The target is a putative pre-16S rRNA nuclease from Bacillus mycoides.

Target sequence: MRILGLDVGTKTVGVAMSDEMGWTAQGLETIRINEERGHFGFDRISELVKQYNVDKIVVGLPKNMNGTIGPRGEACQQFAENLRNLLQLEVVMWDERLSTMAAERLLISADVSRKKRKQVIDKMAAVVILQGFLDSK

Starting binder: MNGEDFKELARMWPILSDDEQMIFELYITVLNRLITQIKKTKHKIKKRYYIRSLNFNLAEMRKIWLEVKPLHQ

All structures and outcomes here are computed predictions, and none has been measured.

Y27S+S53Y, made on the starting binder as the first reference, gives a far poorer predicted binder. In the reference, binder Y27 on helix 2 lies against target M124, and binder S53 on helix 3 sits against target T24. The variant cannot be placed reliably on the target, so there are no new contacts to read. Serine probably leaves M124 uncovered, while tyrosine may be too bulky beside T24, but either mutation could be responsible. Neither is kept.

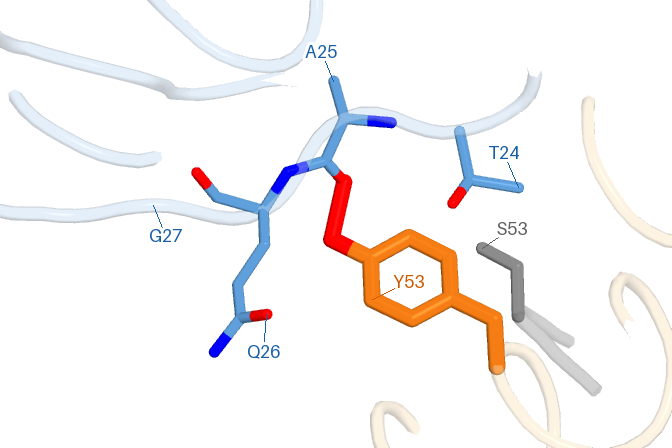
Binder S53Y near target T24, A25 and Q26, with the old side chain in gray, the new one in orange and target residues in blue. In every panel, a dashed line is a polar contact in that particular model; only those that persist from model to model count as bonds in the text.

K46D+Y50L ranks far worse than the reference. Both positions are on helix 3, where binder K46 rests on target W23 and binder Y50 on target T24. Again the model finds no dependable arrangement for the complex. Aspartate replaces a long, positive side chain suited to an aromatic ring with a short, negative one, and leucine lacks tyrosine's reach and flat face. Either could loosen this part of the interface.

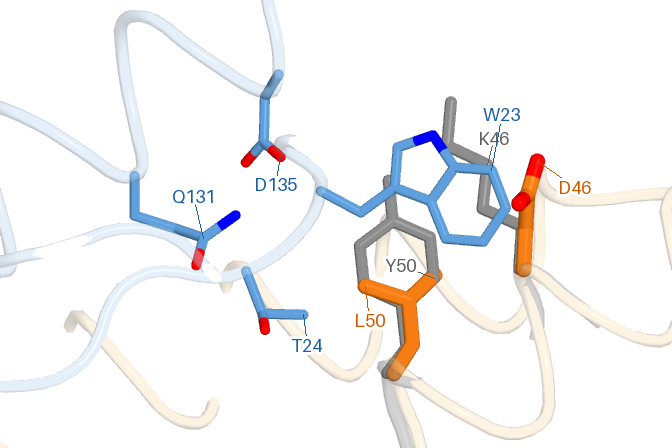
Binder K46D+Y50L, laid onto the earlier design's pose, with target W23, T24, Q131 and D135.

With D18N+Y27Q, both on helix 2, the modelled interaction gets weaker. Binder D18 only grazes target R105 and S109, and N18 grazes just S109. Binder Q27 still meets target M124, but a polar amide is probably a poorer partner for methionine than an aromatic ring. Removing a negative charge near an arginine may also cost something. A salt bridge appears between binder R33 and target D135 without rescuing the design.

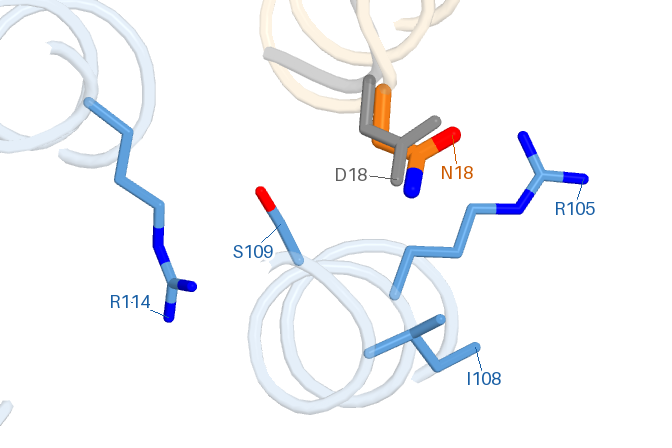
Binder D18N with target R105, I108, S109 and R114.

M22Q+Y27F is computed to be unfavorable. Binder M22 on helix 2 nestles against target A102, R105 and I121, whereas Q22 keeps only I121. At binder position 27, phenylalanine contacts target M124 as tyrosine does. The lost packing makes M22Q the likelier culprit, although an effect from removing the tyrosine hydroxyl cannot be excluded.

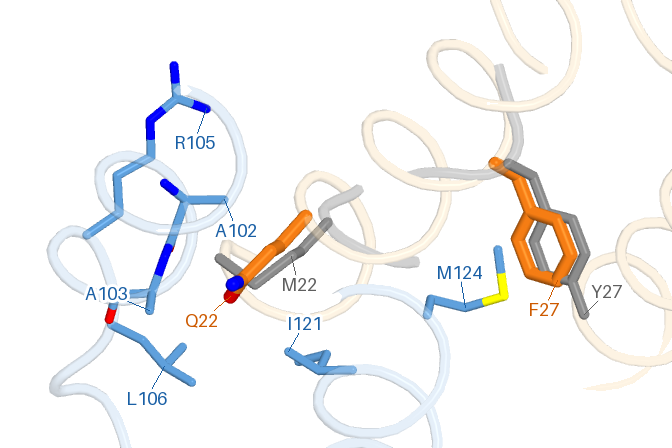
Binder M22Q+Y27F with target A102, R105, I121 and M124.

D18A+M22E is a predicted loss, so the starting binder remains the reference. Binder A18 only brushes target R105, a small change from the already marginal contacts of D18. Binder E22, like Q22, holds on to target I121 and gives up A102 and R105. Glutamate might be expected to pair with that arginine, but no salt bridge appears. Together, these two designs suggest that the spot suits a hydrophobic side chain, though neither tests it alone.

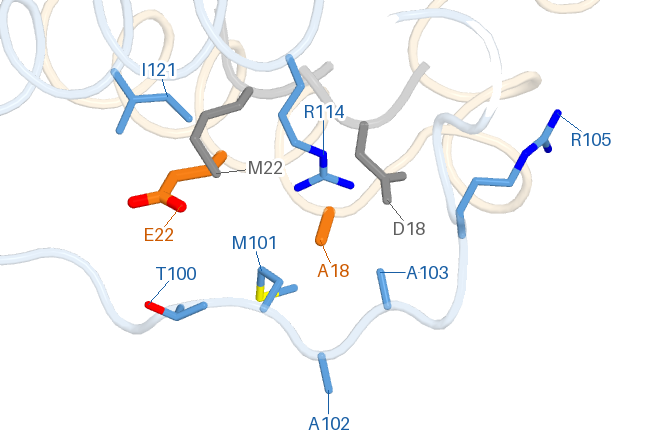
Binder D18A+M22E with target M101, A102, R105 and I121.

D19E+K46R ranks better and becomes the reference. On helix 2, binder D19 lies against target R117, while the longer E19 turns to target L106 and I121. On helix 3, binder R46 keeps the contact with target W23 that lysine makes. Arginine's flat, charged group can stack broadly on a tryptophan ring, which is a plausible source of the improvement, but this design cannot divide the credit between its mutations.

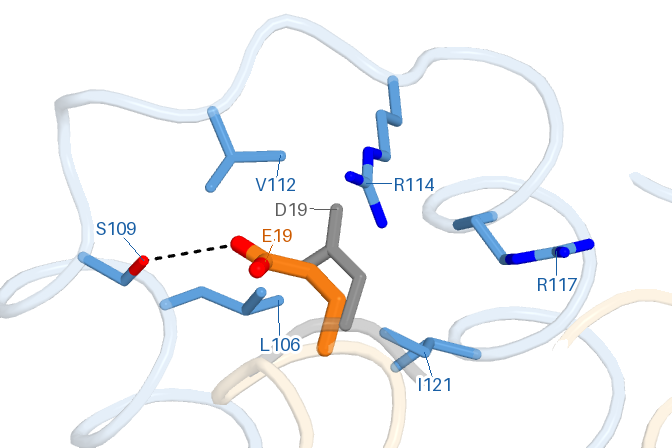
Binder D19E with target L106, R114, R117 and I121.

R46K+V68I yields a poorer predicted binder than this new reference. Binder position 46 stays on target W23, and position 68, further along helix 3, only skims target R117 with either side chain. Binder E19 even picks up target R114, and binder M22 picks up target M101, so the contacts do not explain the drop. It would fit a preference for arginine at 46, but V68I could equally be the cause. R46 stays.

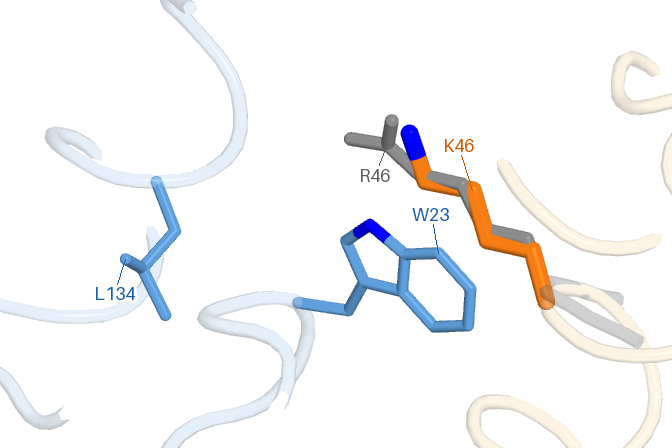
Binder R46K with target W23 and L134.

F56N leaves the ranking about where it is. Binder F56 on helix 3 leans on target Q26, while N56 has no lasting contact with the target. Since this is a single mutation, it suggests that the ring's contact with a polar glutamine contributes little. A residue can sit in the interface without carrying it. The reference keeps F56.

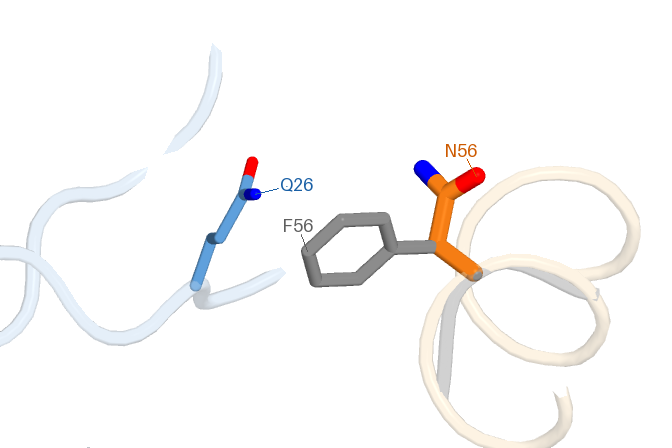
Binder F56N beside target Q26.

E19D+N57H is computed to be favorable, and both mutations are carried forward. Back as aspartate, binder residue 19 leaves target L106 and I121 and forms a salt bridge with target R117. On helix 3, binder N57 hardly reaches target M124, whereas the H57 ring settles against it. Elsewhere, binder R33 gains contacts with target Q131 and G132 and a salt bridge to target D135, while binder L26 loses target L98. Better charge pairing and fuller coverage of M124 are both reasonable explanations, and they cannot be separated here.

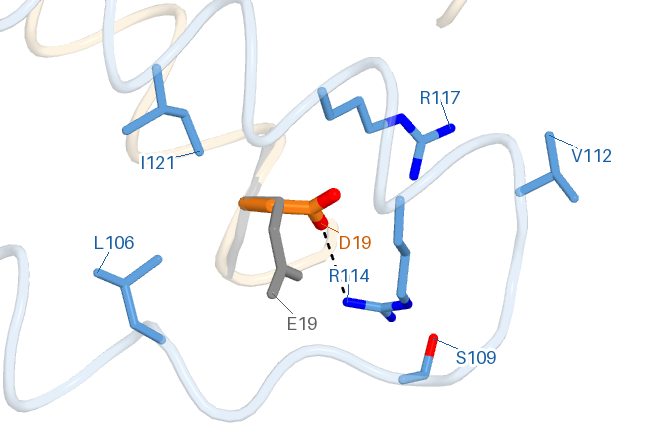
Binder E19D with target L106, R114, R117 and I121.

For E25A+L71F, the prediction is a loss. Binder E25 on helix 2 forms a salt bridge with target R105 that alanine cannot replace. Binder L71, near the end of helix 3, has a glancing contact with target R117, and F71 has no consistent contact at all. Binder D19 also loses its salt bridge to R117 and gains contact with target I121. The likely cost is the missing charge pairs with the target's arginines, though neither mutation is isolated.

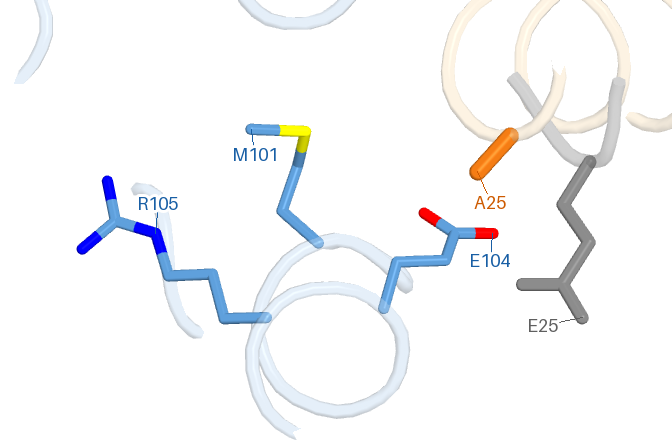
Binder E25A with target M101, E104 and R105.

R33N+I64V makes the modelled interaction much weaker. Binder R33 on helix 2 bridges to target E96 and D135 and lies along target Q131 and G132. Asparagine is short and neutral, and keeps none of this. Binder I64 on helix 3 merely grazes target V120, and V64 falls out of contact. The salt bridge from binder D19 to target R117 disappears too. Given how much R33 does in the reference, its removal is probably the main cause.

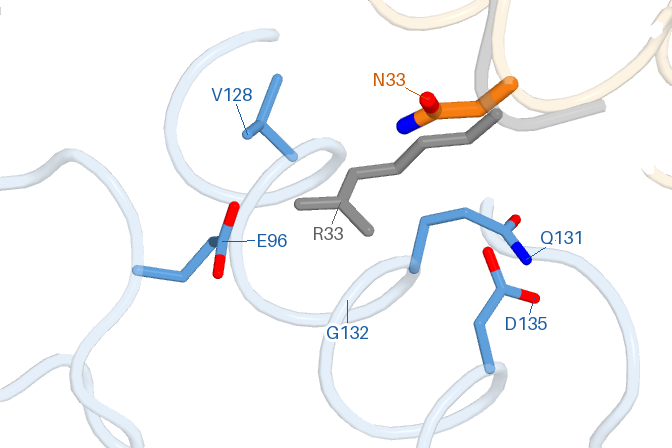
Binder R33N with target E96, V128, Q131, G132 and D135.

R46M, on its own, is a large predicted loss. Binder M46 still touches target W23, and binder L26 regains target L98, so the pattern of contacts gives no warning. The chemistry offers an inference: methionine supplies length and hydrophobic surface, but no positive charge for a cation–π interaction with the tryptophan. That reading also fits the poor showing of the design containing K46D. The reference is unchanged.

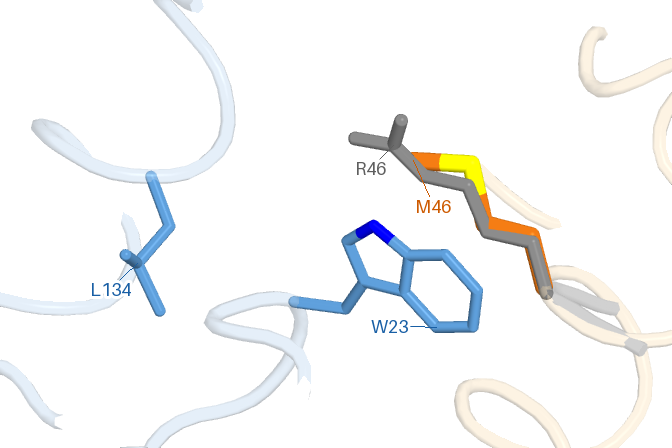
Binder R46M with target W23 and L134.

E4K+R46K ranks about level with the reference and is not adopted. Binder position 4 on helix 1 makes no stable target contact with either charge, and binder K46 rests on target W23 as R46 does. Set beside R46M, this suggests that positive charge matters more than which residue provides it. It also cautions against blaming lysine for the result of R46K+V68I, since any advantage of arginine may be small or depend on the surrounding sequence.

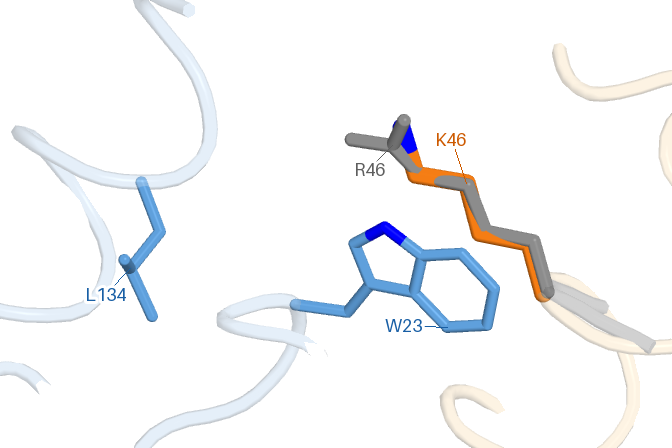
Binder R46K shown alongside target W23 and L134.

S17E produces a better predicted binder, which takes over as the reference. Binder S17, in the loop before helix 2, scarcely reaches target R117, whereas E17 forms a salt bridge with target R114. There is some rearrangement elsewhere. Binder E20 loses its salt bridge to R117, and binder R33 trades contacts with target Q131 and G132 for a hydrogen bond to the backbone of target V128. The predicted gain belongs to this one mutation, probably because the longer side chain lets the loop engage the target's arginines.

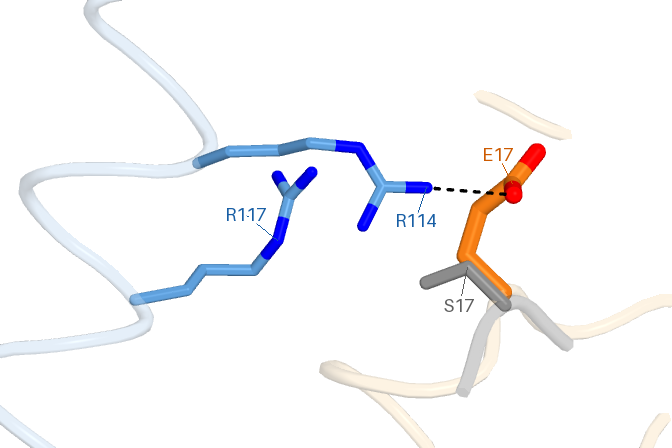
Binder S17E with target R114 and R117.

L26M is computed to be roughly neutral. Binder L26, in the middle of helix 2, contacts target I121 and M124, and M26 extends that to target L98, A125 and V128. Binder Y50 also gains target W23. However, binder D19, T29 and H57 lose their packing with target R114, V128 and M124, respectively. The flexible methionine seems to redistribute contact across the interface without improving the overall fit, and L26 is retained.

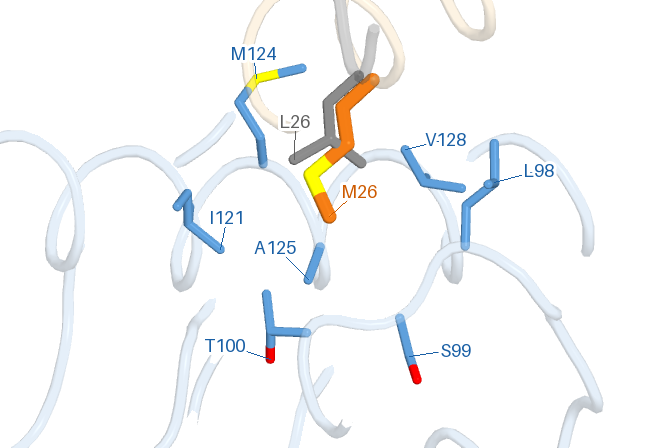
Binder L26M with target L98, I121, M124, A125 and V128.

With E17W, the modelled interaction is about as strong as before, so E17 stays. The salt bridge from binder E17 to target R114 gives way to W17 lying against target R117. Binder L26 gains target L98 and V128, while binder E20 loses its contact with R117. A negative charge is therefore apparently not essential at position 17. Glutamate can pair with an arginine and tryptophan can stack on one, and both have a reach that serine lacks.

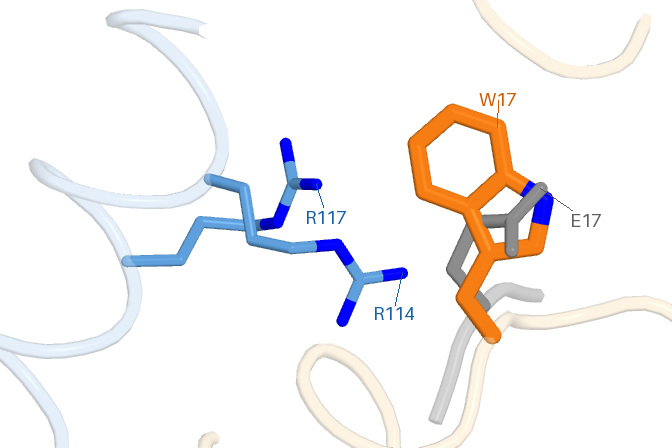
Binder E17W with target R114 and R117.

The best design overall is the starting binder with S17E+K46R+N57H, position 19 having returned to aspartate. It ranks far better than the start, and its interface is predicted with confidence.

Final binder: MNGEDFKELARMWPILEDDEQMIFELYITVLNRLITQIKKTKHKIRKRYYIRSLNFHLAEMRKIWLEVKPLHQ

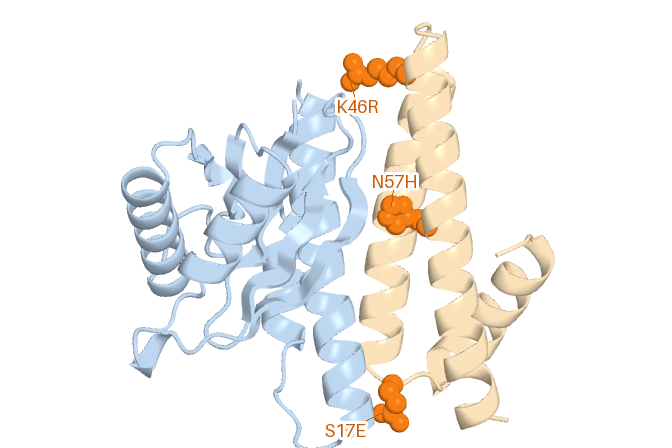
The whole final complex, with the target in pale blue, the binder in pale orange and the side chains of S17E+K46R+N57H as orange spheres.

Against this target, the predictions favor a hydrophobic stripe on binder helix 2. Binder M22, I23, L26, Y27, T29 and V30 cover a helical surface formed by target L98, M101, A102, V120, I121, M124, V127 and V128, and binder H57 joins in at M124. Leucine and methionine both serve at position 26. Designs with glutamine or glutamate at 22, or serine or glutamine at 27, all rank worse, though each carries a second mutation.

Around that stripe, they favor complementary charges. Binder D19 pairs with target R114 and R117, and position 17 does better with a side chain long enough to reach those arginines, whether glutamate or tryptophan. Binder E25 looks worth keeping near target R105. At the other end, binder position 33 appears to need a long, positive side chain facing target E96 and D135, so a short, neutral one is best avoided.

On helix 3, the clearest predicted preference is for arginine or lysine at binder position 46 against target W23, where methionine is a poor substitute and an acid looks risky. Binder I45, Y49, Y50 and S53 cover the target stretch from D19 to T24. The cautious choice is to keep 50 aromatic and 53 small, although that evidence comes only from paired mutations. Binder position 56, by contrast, can give up its ring with little predicted effect.